Fitting a minibinder to an archaeal ArsR family regulator

The surface covered in this post is a stretch of helices and loops, mixing aromatic and charged side chains, on an ArsR family transcriptional regulator from Candidatus Woesearchaeota archaeon. The binder has 83 residues and three helices.

Target sequence: MMEKEVVSKAKGGLANMMGKSVFLKTFGDSPINRVLDFLTVFDSFDYSIADIAENSNVGYSTLKILIKDLVKREIVVQTRISGKNKMYKLNRDNPLVESFVQFYWNITNKEGRKLVKPMTA

Starting binder: MSEEKLSPEEFIKIIREQAGQYIGPLRKFFKTVSKSVSKEEAEEKLKEVIKATIEDLAKQQGQSEESEEIKELVEEIFEEVKQ

In silico complex, binder last:
Amino acid sequence: MMEKEVVSKAKGGLANMMGKSVFLKTFGDSPINRVLDFLTVFDSFDYSIADIAENSNVGYSTLKILIKDLVKREIVVQTRISGKNKMYKLNRDNPLVESFVQFYWNITNKEGRKLVKPMTA
Amino acid sequence: MSEEKLSPEEFIKIIREQAGQYIGPLRKFFKTVSKSVSKEEAEEKLKEVIKATIEDLAKQQGQSEESEEIKELVEEIFEEVKQ
Repeated sequence: MMEKEVVSKAKGGLANMMGKSVFLKTFGDSPINRVLDFLTVFDSFDYSIADIAENSNVGYSTLKILIKDLVKREIVVQTRISGKNKMYKLNRDNPLVESFVQFYWNITNKEGRKLVKPMTA
Repeated sequence: MSEEKLSPEEFIKIIREQAGQYIGPLRKFFKTVSKSVSKEEAEEKLKEVIKATIEDLAKQQGQSEESEEIKELVEEIFEEVKQ
């Protein structure tokens, strides 16, 4: 591919640069990591299991099992009931979760810095 | 490890590249919320998520969270996702 075309697509819109997050690339594109990836980035809201399944690209049946386990381990918290749906988000009161979120963005920033400040050695 | 402070121009370049990785997920999020709330409310929530993400990245890099350049980038990403 011509470098000129790649640069042009990047300049033409952010949609042309779509790919997996640094977290998923680094630790694997597994169902649990997809769920954590989604919930970390979109932490300003809570979601039904169906919402999480659709946004994380994880099967509904698999997600039901994963969410139950994540709640049991206090990684995810049920926040409320909206209609018939239980709603969930990351349990930011858990220090482990807070450390994970900080790690998530730290590795994203470190990888991003390589675009402008390559390693000297 | 400690990291050297980036120039504003370098920061914007990094954020633009990083944000590109999230356009797809942002579109899915917007579609999901749009089914549950009004279009206006969905747009507000979308802009808030984009802003929060960029502010988190700015904080990690020691950059201003409210610069005019960041505001422009938030609007650019917002419009890209809506298409």

Every structure here is predicted, and every verdict is computed from those structures rather than measured. Each design mutates the incumbent, the best binder so far, and is compared with it.

1. What happens when the binder's first helix takes Q18K and R27K together? Prediction: the pair greatly destabilizes the complex. Binder Gln18 starts with a hydrogen bond to the backbone of target Thr108, while Arg27 has no steady partner. The mutant cannot be placed with confidence, so its contacts are unknown.

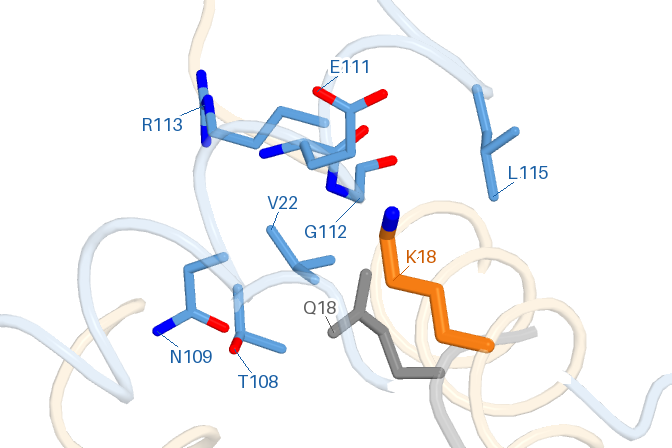
Q18K laid onto the earlier pose near target Thr108, Gly112 and Arg113, with the old side chain gray, the new one orange and target residues blue. Each close-up shows one of several predicted models, with close polar atoms joined by dashes; the text counts only contacts that most of the models share.

2. How does Q18K fare alone? Prediction: it comes out far behind, again without a reliable pose. This mutation is therefore enough to cause a large loss. Lysine may be a poor substitute because it brings a positive charge to a spot where a neutral amide meets the target's backbone.

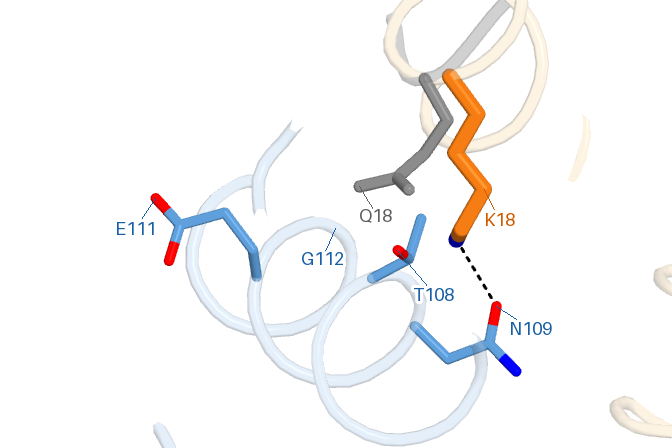
Q18K with target Thr108, Asn109, Glu111 and Gly112.

3. What about E4A in the opening loop, with Y22M in the first helix? Prediction: the design is inferior by the score. Binder Glu4 hydrogen-bonds to target Arg113 through its backbone, and Tyr22 rests against target Trp105. Losing the aromatic ring could matter, but the new pose is uncertain and neither mutation is tested separately.

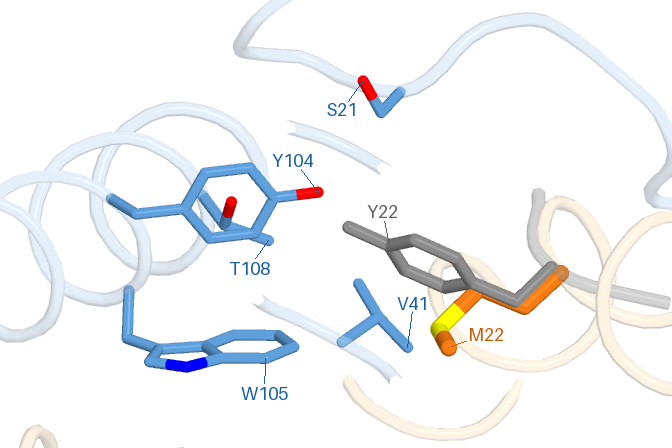
Y22M near target Val41, Tyr104 and Trp105.

4. What does E17V do in the first helix? Prediction: it stabilizes the complex and becomes the incumbent. Binder Glu17 lies against target Leu115, whereas valine touches both Leu115 and Val116. A small hydrocarbon side chain probably suits these greasy neighbors better than a carboxylate. Elsewhere, binder Thr32 trades its contacts with target Asp51 and Asn55 for one with Glu54.

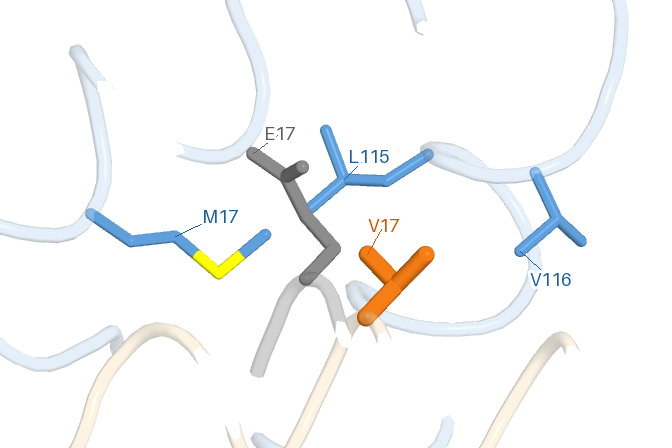
E17V beside target Met17, Leu115 and Val116.

5. How do T32I in the first helix and L57F in the second work together? Prediction: they greatly destabilize the complex. In the incumbent, binder Thr32 meets target Glu54 and Leu57 meets target Trp105. Both replacements are bulkier, so crowding is plausible, but no dependable pose emerges to show it.

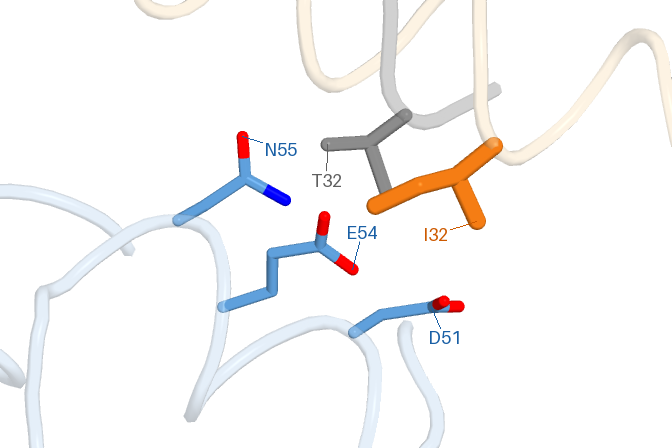
T32I near target Asp51, Glu54 and Asn55.

6. What comes of pairing Q18I with V49Q in the second helix? Prediction: the score is about level, and the incumbent stays. Binder Ile18 keeps glutamine's contact with target Gly112 and adds Thr108. Gln49 still touches target Phe42 but gives up Phe45, forming hydrogen bonds to Ser44 and the Val41 backbone. Gains and losses may cancel, though position 18 appears able to manage without an amide.

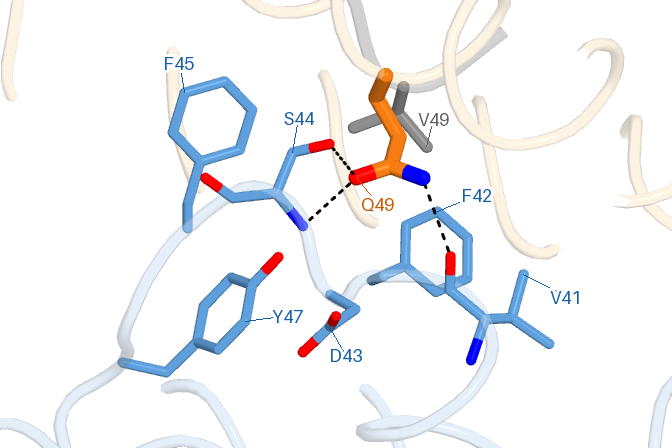
V49Q among target Val41, Phe42, Ser44 and Phe45.

7. What is the effect of Q21K in the first helix? Prediction: the design falls far behind. Binder Gln21 sits against target Met17, and with lysine there the model finds no convincing arrangement of the complex. The contacts leave the reason open.

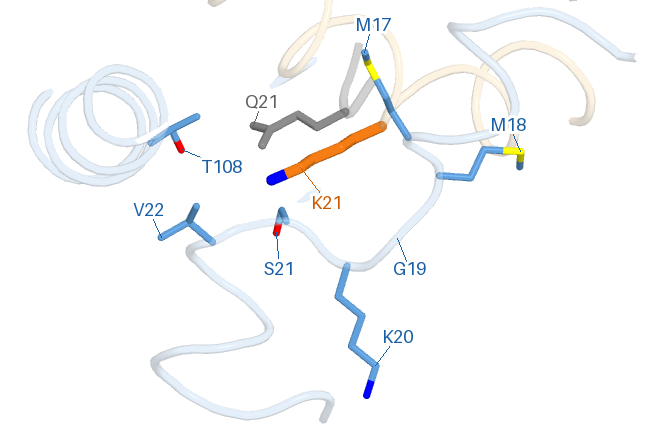
Q21K beside the target stretch from Met17 to Val22.

8. What if F29R in the first helix joins K45R in the second? Prediction: the complex is destabilized. Binder Phe29 nestles among target Phe42, Phe45 and Tyr47, with a backbone hydrogen bond to Asn55; arginine only grazes Asp51. Binder Arg45 loses lysine's contact with target Phe45, and the whole pose shifts. Removing a ring from an aromatic cluster is a likely cause, although the two mutations cannot be separated.

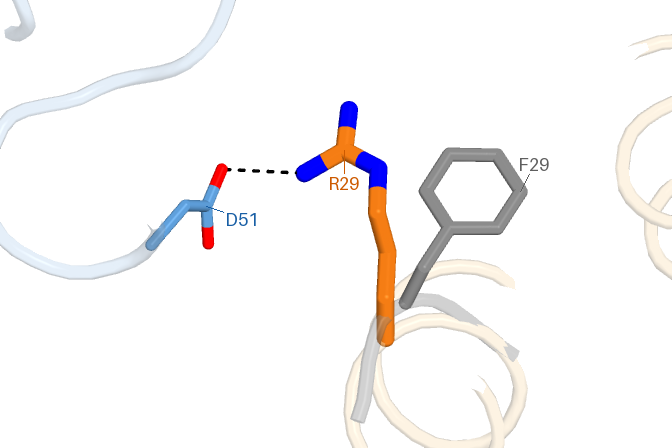
F29R near target Asp51, with the old binder laid onto the new pose.

9. Does the shape change of L57I matter? Prediction: this design is inferior by the score. Isoleucine touches target Trp105 just as leucine does, but binder Asp56 loses Trp105 and Gln60 loses target Asn109. A new hydrogen bond from binder Thr53 to the target's Val41 backbone does not make up the difference. Branching closer to the backbone may disturb how this helix settles.

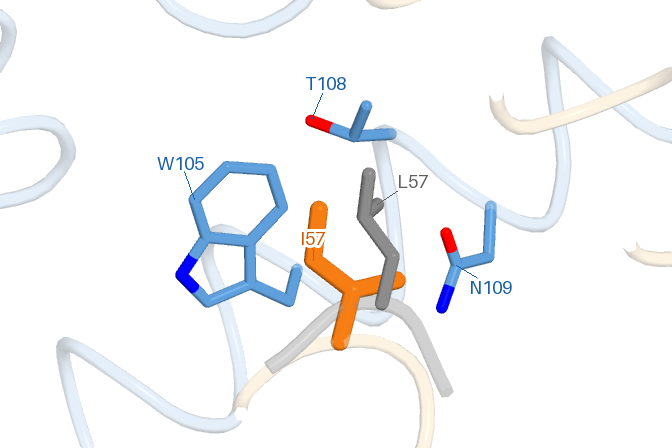
L57I with target Trp105, Thr108 and Asn109.

10. What does the charge reversal D56K do in the second helix? Prediction: it comes out ahead and takes over as incumbent. Binder Asp56 merely touches target Trp105. Lysine keeps that contact, forms a salt bridge with target Asp43 and hydrogen-bonds to the backbones of Thr40 and Val41. Its long, positively charged side chain seems well matched to an acid and nearby carbonyl oxygens.

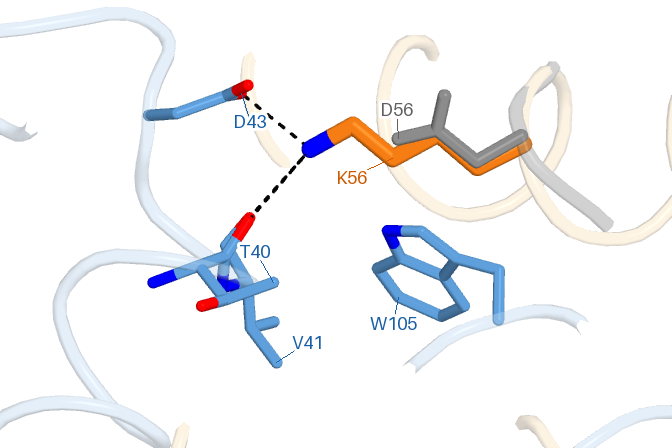
D56K with target Thr40, Val41, Asp43 and Trp105.

11. How does the binder respond to K35D and K45F, in its first and second helices? Prediction: the complex is strongly destabilized. Binder Lys35 forms a salt bridge with target Glu54, and Lys45 lies along target Phe45. Aspartate would turn the first of these attractions into repulsion, but without a trustworthy pose, either mutation could be responsible.

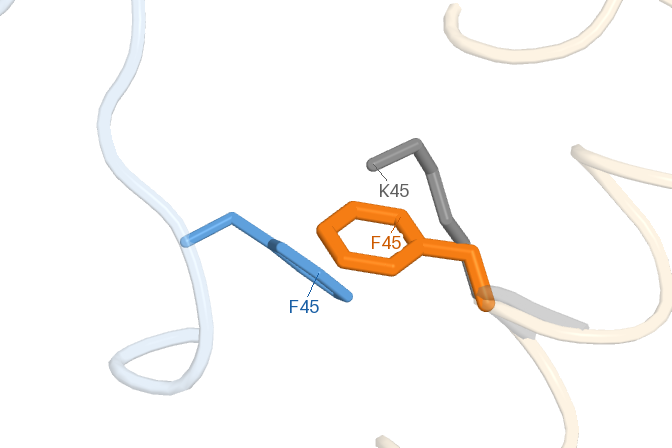
K45F laid onto the earlier pose beside target Phe45.

12. What follows from T32V, together with E72K in the third helix? Prediction: the design is superior by the score, and both mutations enter the incumbent. Binder Thr32 touches only target Glu54, while the similarly sized valine fits against Asp51, Glu54 and Asn55. Position 72 has no steady target contact before or after. Packing by valine is the visible explanation, though the added positive charge may contribute.

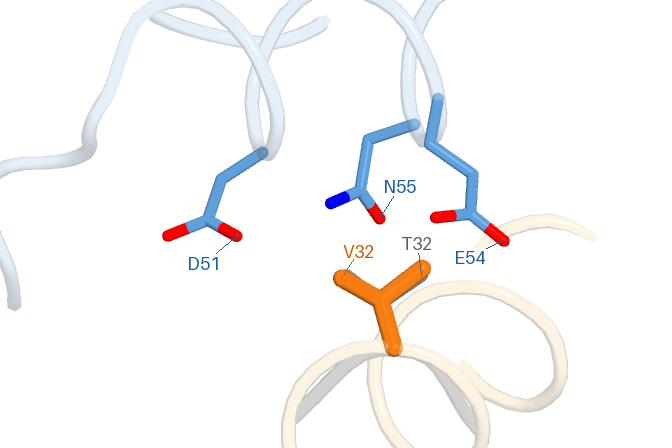
T32V with target Asp51, Glu54 and Asn55, the old binder laid onto the new pose.

13. What does Q60K change in the second helix? Prediction: the design roughly ties with the incumbent, which is retained. Like glutamine, binder Lys60 rests on target Trp105 and Asn109, and it adds a hydrogen bond to Asn106. That bond may bring little because both partners could otherwise bond with water.

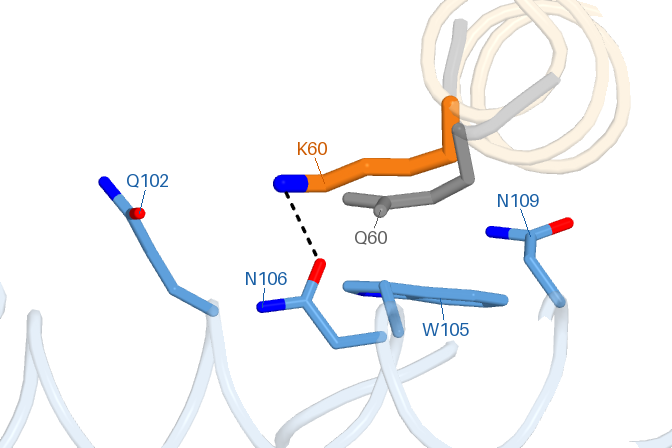
Q60K with target Gln102, Trp105, Asn106 and Asn109.

14. Where do K45G and V49I, both in the second helix, leave the design? Prediction: far behind. Binder Ile49 keeps valine's contacts with target Phe42 and Phe45 and adds Ser44. However, Gly45 hardly reaches the Phe45 ring that lysine covers, and binder Glu48 loses it too. Glycine also tends to weaken helices, making it the likelier culprit, though it is not tested alone.

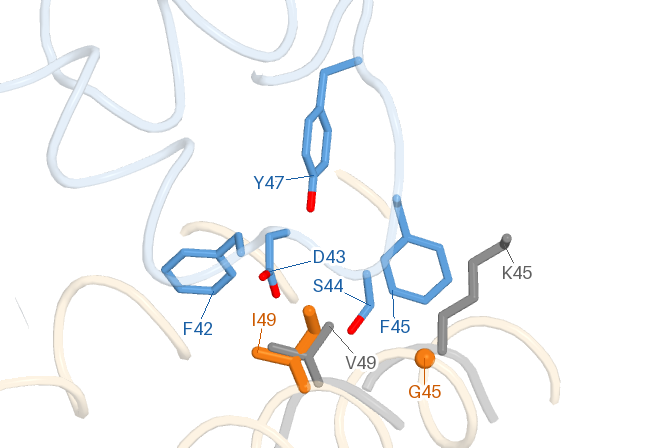
V49I and K45G near target Phe42, Ser44 and Phe45.

15. What about K28E in the first helix, with E80L in the third? Prediction: the pair is much inferior by the score. Binder Lys28 leans on target Asn55, whereas glutamate puts a negative charge close to target Glu54. Binder Leu80 touches target Lys11, where Glu80 has no steady contact at this stage. Repulsion at position 28 is a reasonable suspect, but the mutations are not isolated.

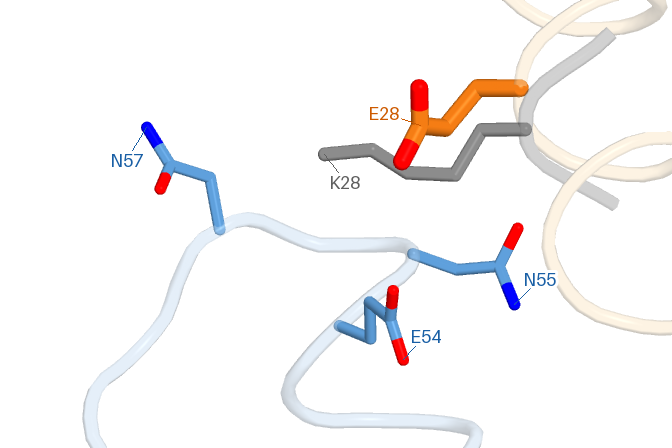
K28E near target Glu54, Asn55 and Asn57.

16. How does Q21K behave alongside L26F in the first helix? Prediction: the pair stabilizes the complex and is carried forward. Binder Phe26 takes over leucine's contact with target Phe42, while binder Tyr22 gains contact with target Ser21 and a hydrogen bond to Tyr104. Lys21 loses glutamine's contact with target Met17 and sits near the like-charged target Lys25. Aromatic packing may outweigh that cost, but L26F is never tried alone, and the incumbent has changed since Q21K fared so poorly in design 7.

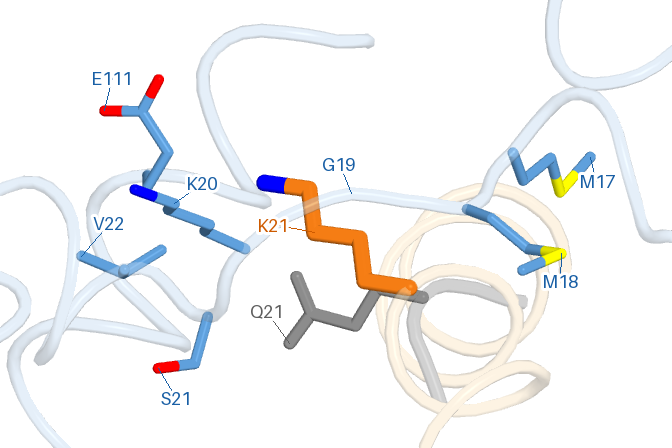
Q21K beside target Met17, Lys20, Ser21 and Glu111.

Design 16 is the best overall, carrying E17V, Q21K, L26F, T32V, D56K and E72K. It comes out far ahead of the starting binder in the prediction, and its interface is modelled with confidence.

Final binder: MSEEKLSPEEFIKIIRVQAGKYIGPFRKFFKVVSKSVSKEEAEEKLKEVIKATIEKLAKQQGQSEESEEIKKLVEEIFEEVKQ

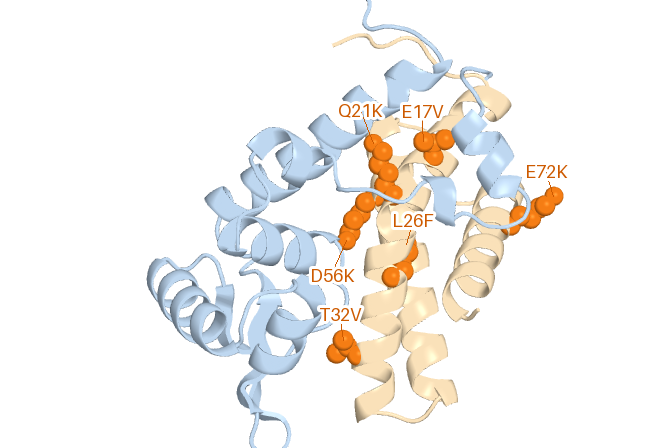
The final complex, with the target pale blue, the binder pale orange and side chains that differ from the start as orange spheres.

So what does this target want? The predictions favor covering its aromatic residues: binder Phe26, Phe29 and Val49 on target Phe42, with Phe29, Lys45 and Val49 on target Phe45, and binder Tyr22 and Leu57 on target Trp105. They also favor small hydrophobic side chains at binder position 17, beside target Leu115, and probably at 32, beside target Asn55.

Charge is favored where it has a partner. Binder Lys56 pairs with target Asp43, and the final design keeps binder Lys35 against target Glu54 and binder Glu3 against target Arg113. Binder position 60 accepts glutamine or lysine.

The clearest things to avoid, by these predictions, are lysine at binder position 18, isoleucine at 57 and lysine at 21 as a lone change. Paired mutations give more tentative warnings against acids at 28 or 35, removing the rings at 22 or 29, extra bulk at 32 or 57, and replacing Lys45.